The target is a DUF4468 domain-containing protein from Flavobacterium.

Target sequence: MQKVFSLLCFFIIFTGHAQAPVLELTPKGFDAVEGTIPTTANEKLIELSKMWAAETNLRIKGYDASNVTSNSMVISAFKKNAFFLRNKGETFNYNIAYSMKLSFHGNYYSLHFVVNDIYTANDVIVKYKLPDYFDNDGDLKDGYDTLKPSLERSVNEIVRSYHNFLVNYR

Starting minibinder: QEEEQEEEEQELEEEFKEAFKETAEELAEAGASSEMAKEFVFQVKLVMDHAKKSKQGEELLDVFQAYLKKVKSQQ

The predicted pose of the binder on its target:
């Protein structure tokens, strides 16, 4: 058993750049993360990121690619059913408008995932931002316990899809 | 003194909830689905949970108006 565990650890280390970064929701939102990738020219990374955004968002509201420089860009898009809340046995789904603020460094990228707006299932805007759901101790307020795990699942699904696209595109 | 203030705040909160329950019925009469009406009532709860007391009336009205506009746009 110890030899099998040691082999798995070495395998994971040798493929470390293939793993998507994992994002965690805090009262301040998501912190910027870095994803290690095979060395790729920044111009190609911008091109691939636009391709990913177009393919991923074709059936929803689409996407916007903005603030493009030689080594950075912002992808803004919409995610339906990004998280849910429960109240008195009912489930209420929420949609988000989000931005991925990207900077490219050849063998890694920096990504800051930002939730810009929250909408109800009927696309009515919610006035409250993510920090409003946390108390002063940094814990979710009573009644909102599904927010963090469900939103993290959606965000990490998006980031994993992005990361895998960059790593596996050949 | 604190107990009296808390009872007074609880009574005001109950009055707001009853008033906005009536607005959910108004949305249903205007054509909102049962699911949209339930969604509106939950948004009322979000306002009560997050808004400063001095702004709750204004924000509840904003939520109601947003839903009424949404319902009318579907006609």
């Amino acid at each position: 058993m110890q030899k099998v565990f040691s082999l798995l650890c070495f395998f994971i280390i040798f493929t470390g750049h293939a793993q998507a970064p994992v994002l965690e929701l805090t009262p301040k939102g998501f912190d910027a993360v870095e994803g290690t990738i095979p060395t790729t020219a920044n111009e190609k990374l911008i091109e691939l990121s636009k391709m990913w955004a177009a393919e991923t968002n074709l059936r929803i509201k689409g996407y916007d690619a903005s603030n493009v420089t030689s080594n950075s860009m912002v992808i803004s898009a919409f995610k339906k059913n990004a998280f849910f809340l429960r109240n008195k046995g009912e489930t209420f789904n929420y949609n988000i408008a989000y931005s991925m603020k990207l900077s490219f460094h050849g063998n890694y990228y920096s990504l800051h995932f930002v939730v810009n707006d929250i909408y109800t299932a009927n696309d009515v805007i919610v006035k409250y931002k993510l920090p409003d759901y946390f108390d002063n101790d940094g814990d979710l307020k009573d009644g909102y316990d599904t927010l963090k795990p469900s939103l993290e699942r959606s965000v990490n699904e998006i980031v994993r899809s992005y990361h895998n696209f960059l790593v596996n595109y050949r | 003194q604190e107990e009296e203030q808390e009872e007074e705040e609880q009574e005001l909160e109950e009055e707001f909830k009853e008033a906005f329950k009536e607005t959910a019925e108004e949305l249903a009469e205007a054509g909102a689905s049962s699911e949209m009406a339930k969604e509106f009532v939950f948004q009322v709860k979000l306002v009560m949970d997050h808004a400063k007391k001095s702004k709750q009336g204004e924000e509840l009205l904003d939520v109601f108006q947003a839903y009424l506009k949404k319902v009318k746009s579907q006609q």

All structures and binding outcomes here are computational estimates, and none has been measured.

What happens when the binder's Met36 is changed to Phe and Tyr67 to Phe?

Prediction: A large loss. In the parent sequence, Met36 rests against target Asn122 and Tyr67 against target Val124, both in one loop. The mutations add a rigid ring and remove a hydroxyl, but the mutant has no reliable pose to show which matters.

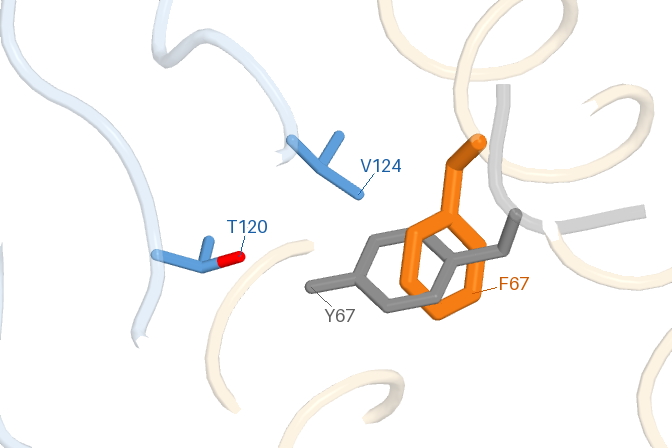
Tyr67 to Phe near target Thr120 and Val124, with the old side chain gray, the new one orange and target residues blue. In every panel, a dashed line is a polar contact in that particular model; the text counts only contacts that most of the models share.

How does the binder fare with Glu39 to Asn, Asp62 to Gln and Tyr67 to Thr?

Prediction: The loss is large, and the binder's placement becomes uncertain. Glu39, on helix 2, normally hydrogen-bonds to target Thr120, Asn122 and the nearby backbone, which the shorter Asn may not reach. On helix 3, Gln62 lacks the charge for a salt bridge with target Lys127, and Thr67 offers target Val124 less surface.

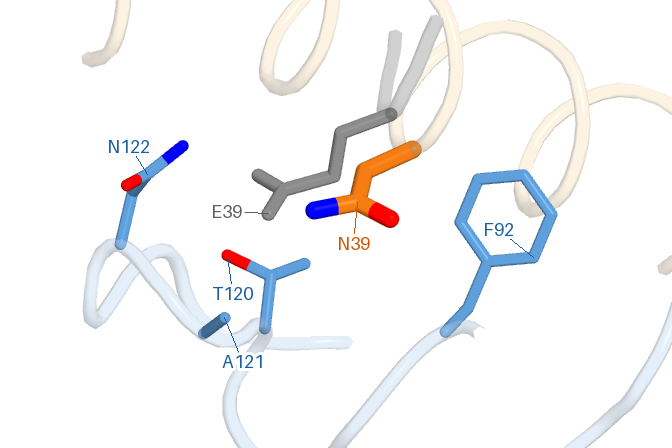
Glu39 to Asn beside target Phe92, Thr120, Ala121 and Asn122.

What follows from Met36 to His, Ala51 to Met and Glu59 to Val in the binder?

Prediction: These bring a large loss, with no dependable pose. Val59 cannot make the hydrogen bond that Glu59 forms with target Tyr128. Crowding could also contribute, since Met51 enlarges a loop residue that grazes the same tyrosine and His36 replaces a flexible chain beside target Asn122.

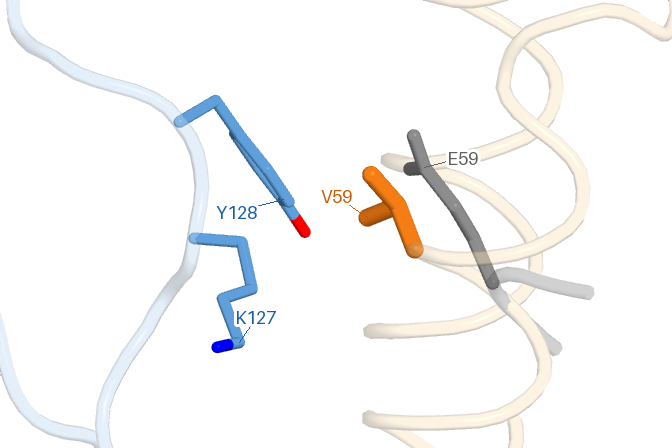
Glu59 to Val beside target Lys127 and Tyr128.

What if the binder takes Lys45 to Phe and Asp62 to Glu?

Prediction: Again a large loss. Phe replaces a lysine lying against the target's polar Asn87. Glu keeps the charge that pairs Asp62 with target Lys127 but extends its reach. Without a trustworthy pose, neither mutation can be singled out.

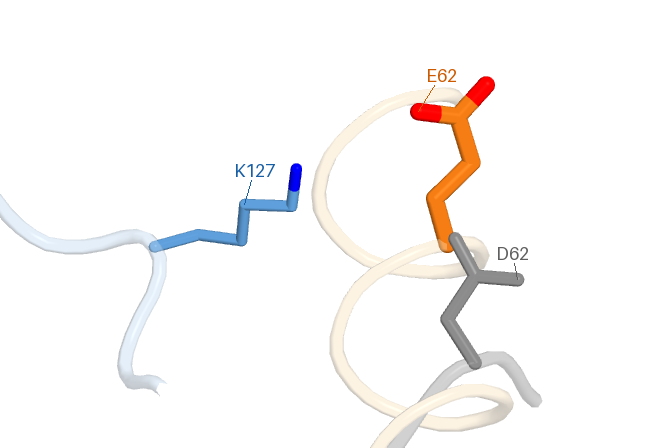
Asp62 to Glu beside target Lys127.

How do Glu39 to Gln and Leu46 to Phe affect the binder?

Prediction: Together they cause a large loss. Gln39 gives up the hydrogen bonds to the target's Thr120 to Asn122 stretch and leans on target Phe92. Phe46 adds target Tyr133 to leucine's contacts with Tyr128 and Tyr144, while binder Gln43 loses its bond to target Tyr94. The extra packing apparently cannot repay the missing polar contacts.

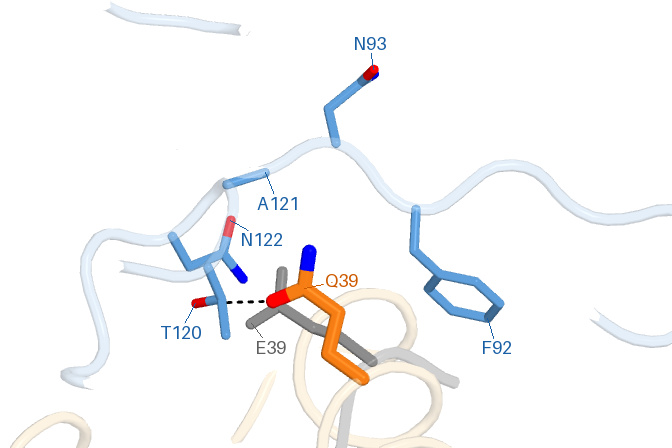
Glu39 to Gln among target Phe92, Thr120, Ala121 and Asn122.

What comes of Lys38 to Ala and Phe42 to Leu on the binder's helix 2?

Prediction: The mutant suffers a large loss and finds no convincing pose. Lys38 normally forms a salt bridge with target Glu90 and lies along Phe92, while binder Phe42 covers target Leu85, Asn87, Phe92 and Tyr94. The smaller side chains probably leave these strands poorly covered.

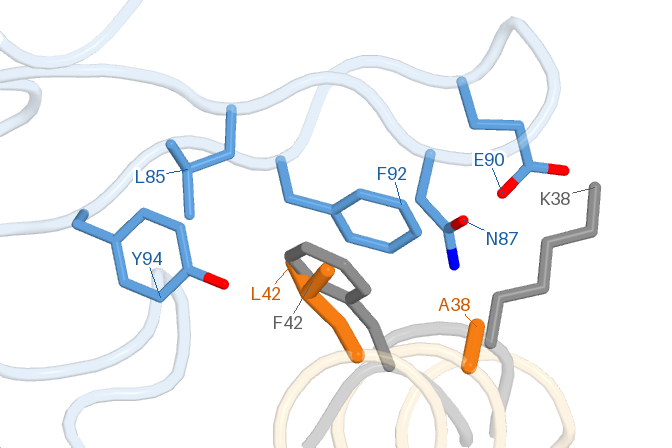
Phe42 to Leu and Lys38 to Ala near target Leu85, Asn87, Glu90, Phe92 and Tyr94.

And if that helix carries Lys38 to Glu, Phe42 to Trp and Leu46 to Phe?

Prediction: A large loss, with the docking unresolved. Glu38 would face target Glu90 with like charge, and the bigger rings may crowd the target's strands and tyrosines. Neither Leu nor Trp has succeeded at 42, although both came with the removal of Lys38.

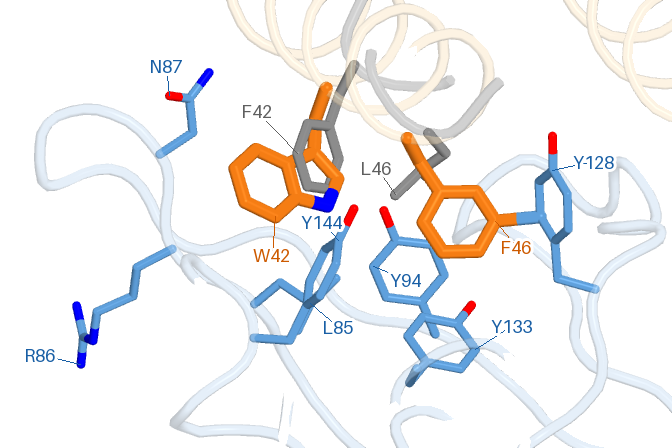
Phe42 to Trp and Leu46 to Phe near target Leu85, Tyr94, Tyr128, Tyr133 and Tyr144.

How does the binder respond to Glu39 to Lys, Lys45 to Glu and Glu59 to Gln?

Prediction: It shows a large loss and cannot be placed reliably. Lys39 cannot accept the hydrogen bonds that glutamate takes from the target loop around Asn122, a plausible cause. Reversing the charge beside target Asn87 and neutralizing the partner of target Tyr128 may add to it.

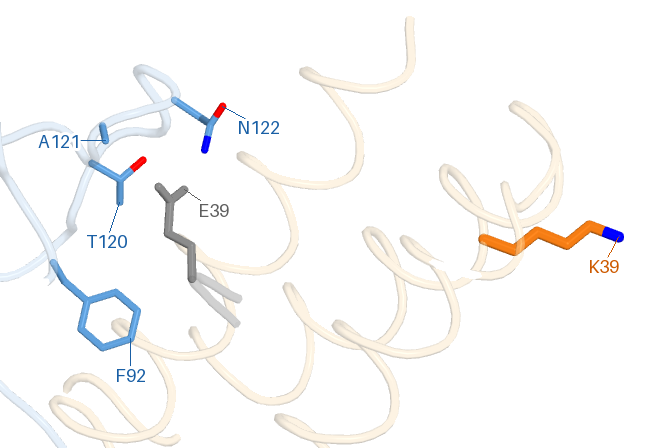
Glu39 to Lys, overlaid on the parent's pose, near target Thr120, Ala121 and Asn122.

What is the effect of the binder mutations Ala19 to Lys, Glu35 to Ser and Leu46 to Gln?

Prediction: A clear gain. Gln46 keeps leucine's contacts with target Tyr128 and Tyr144 and adds hydrogen bonds to Tyr94 and Tyr133. Tyrosines offer hydroxyls as well as rings, so an amide of this length plausibly suits them, though the mutation is not tested alone. Ser35 only brushes target Asn122, and Lys19, on helix 1, makes no lasting contact. Binder Asp49 gains a backbone hydrogen bond with target Lys141, while Phe42 loses touch with target Tyr94. This mutant becomes the parent sequence.

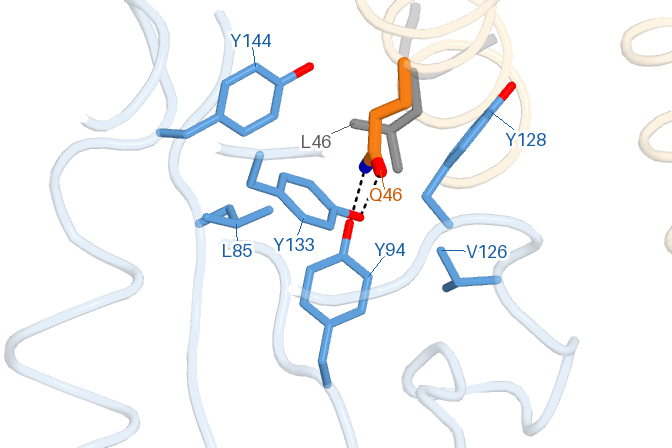
Leu46 to Gln among target Tyr94, Tyr128, Tyr133 and Tyr144.

What do Glu39 to Gln, Lys45 to Glu and Asp62 to Ser do to this parent sequence?

Prediction: They produce a large loss and no credible pose. Lys45 now only skims target Asn87 and Tyr144, so the likelier causes are the loss of carboxylates facing the target's Asn122 loop and Lys127.

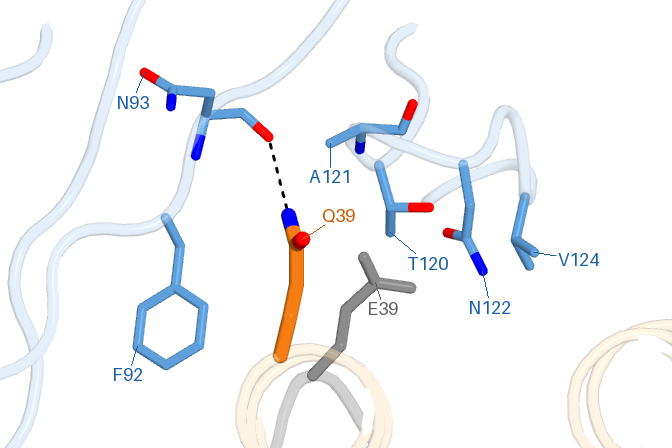
Glu39 to Gln near target Phe92, Thr120, Asn122 and Val124.

Suppose the binder has Glu39 to Gln, Lys45 to Gln and Tyr67 to Glu. What then?

Prediction: The result is a large loss, with the placement in doubt. Glu67 swaps a ring for a charge beside the target's nonpolar Val124, while Gln45 alters only a marginal contact. Every mutant lacking Glu39 has lost ground, suggesting that its hydrogen bonds need the carboxylate, although other mutations always accompany it.

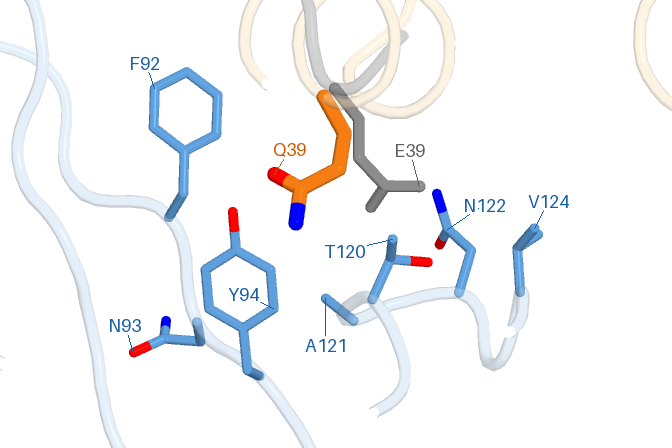
Glu39 to Gln near target Tyr94, Thr120, Asn122 and Val124.

How do Ala66 to Pro and Lys70 to His on the binder's helix 3 turn out?

Prediction: The pair gives a clear gain. Ala66 hardly reaches target Val124, whereas Pro66 sits against Ile125. His70 keeps lysine's contact with Val124, gives up target Asp123 and hydrogen-bonds to the backbone of Asn122. Binder Gln43 shifts from target Thr120 to Val126, and binder Val63 meets target Lys127. Proline usually strains a helix, but a closer fit along this loop may compensate. Both mutations join the parent sequence.

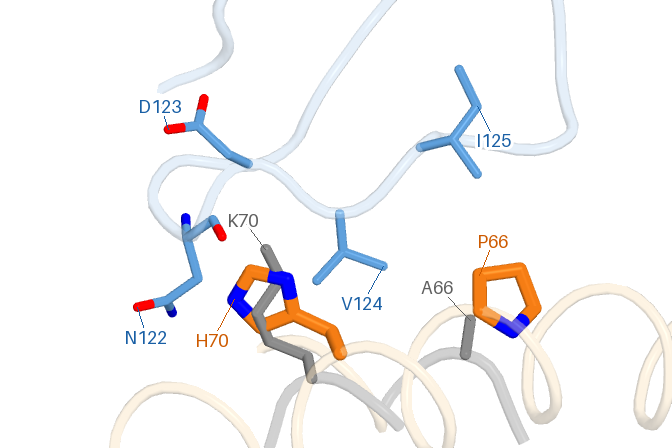
Lys70 to His and Ala66 to Pro along target Asn122, Asp123, Val124 and Ile125.

What happens with Phe42 to Leu and Gln46 to Asn in the binder?

Prediction: A large loss, leaving no well-defined pose. Asn keeps the amide but may be too short to bridge target Tyr94 and Tyr133. Leu42 also removes the ring that covers target Leu85, Asn87 and Phe92.

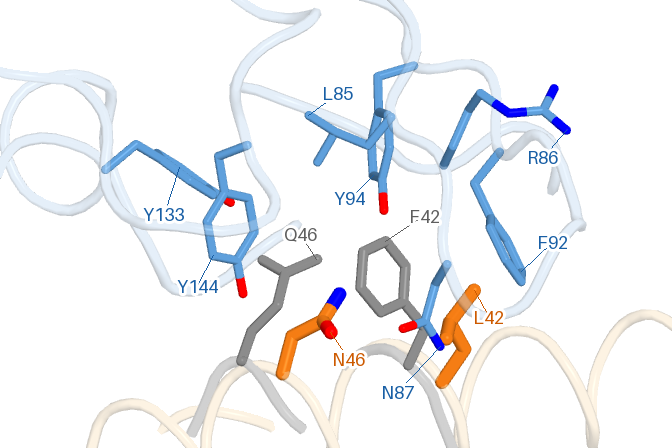
Gln46 to Asn and Phe42 to Leu, overlaid on the parent's pose, near target Phe92, Tyr94 and Tyr133.

How does the binder do with Lys45 to Arg and His50 to Asp?

Prediction: It takes a large loss. Asp50 forms a salt bridge with target Lys141 and a hydrogen bond with Tyr128, but gives up histidine's broad contact, including target Asp132, Tyr133 and Tyr144. Arg45 brings its positive charge close to target Lys88, and binder Gln46 loses its tyrosine hydrogen bonds. The new salt bridge seems too little to offset these changes.

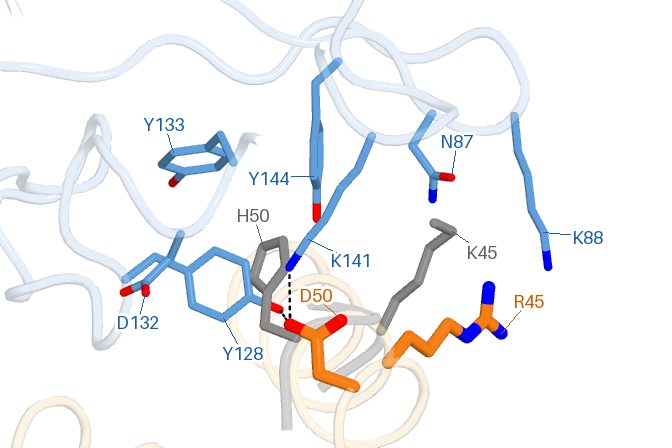
His50 to Asp and Lys45 to Arg near target Lys88, Tyr128, Asp132 and Lys141.

What results from Gln43 to Phe and Val47 to Ala in the binder?

Prediction: The loss is large. Phe43 keeps the contact with target Val126 and adds Tyr128, which Ala47 still touches. However, binder Gln46 loses its packing with target Tyr128 and Tyr133, and binder Glu59 its contact with target Lys127. Redistributing the bulk may disturb the fit around these tyrosines.

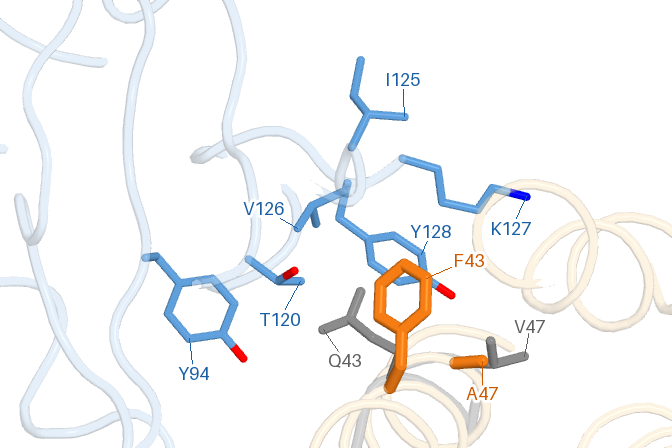
Gln43 to Phe and Val47 to Ala near target Val126, Lys127 and Tyr128.

Where do Gln43 to Glu and Pro66 to Asn leave the binder?

Prediction: With a large loss. Glu43 leaves target Val126 for Thr120 and a hydrogen bond to Tyr94, while Asn66 only grazes target Val124 and Ile125. Binder Gln46, His50 and Glu59 lose packing with target Tyr133, Lys141 and Lys127, respectively. The added hydrogen bond appears not to make up for the looser fit.

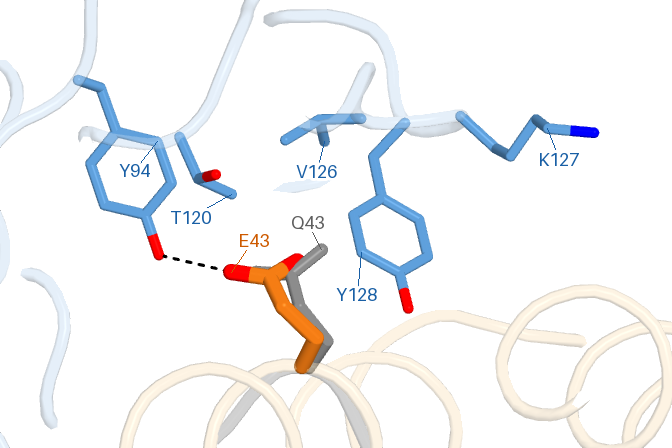
Gln43 to Glu near target Tyr94, Thr120 and Val126.

The best design carries Ala19 to Lys, Glu35 to Ser, Leu46 to Gln, Ala66 to Pro and Lys70 to His. It has a confidently modelled interface and a large predicted gain over the start.

Final sequence: QEEEQEEEEQELEEEFKEKFKETAEELAEAGASSSMAKEFVFQVKQVMDHAKKSKQGEELLDVFQPYLKHVKSQQ

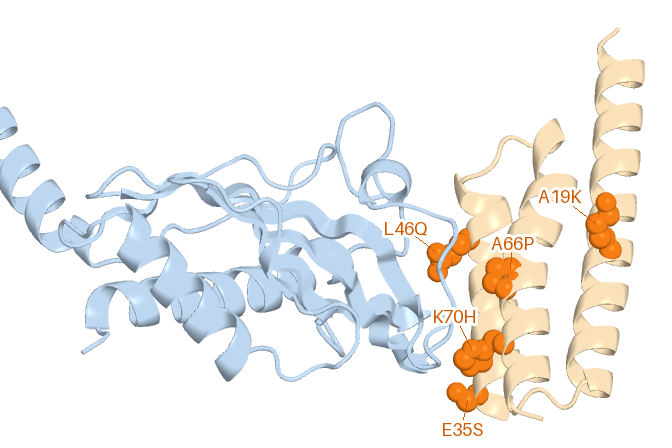
The final complex, with the target pale blue, the binder pale orange and side chains that differ from the start as orange spheres.

Although no mutation was tested alone, the predictions favor a consistent pattern. On binder helix 2, they favor Lys38 against target Glu90, Glu39 bonded to the Thr120 to Asn122 stretch, and Phe42 over Leu85 and Phe92. The target's tyrosines suit Gln46, which both packs and hydrogen-bonds, and the broad ring contact of His50. On helix 3, the predictions favor acidic Glu59 and Asp62 at target Tyr128 and Lys127, with Pro66, Tyr67 and His70 fitted along Asn122 to Ile125. They disfavor removing those charges, resizing Phe42 or Gln46, replacing Gln43 with a ring or an acid, and trading broad packing for an isolated polar bond.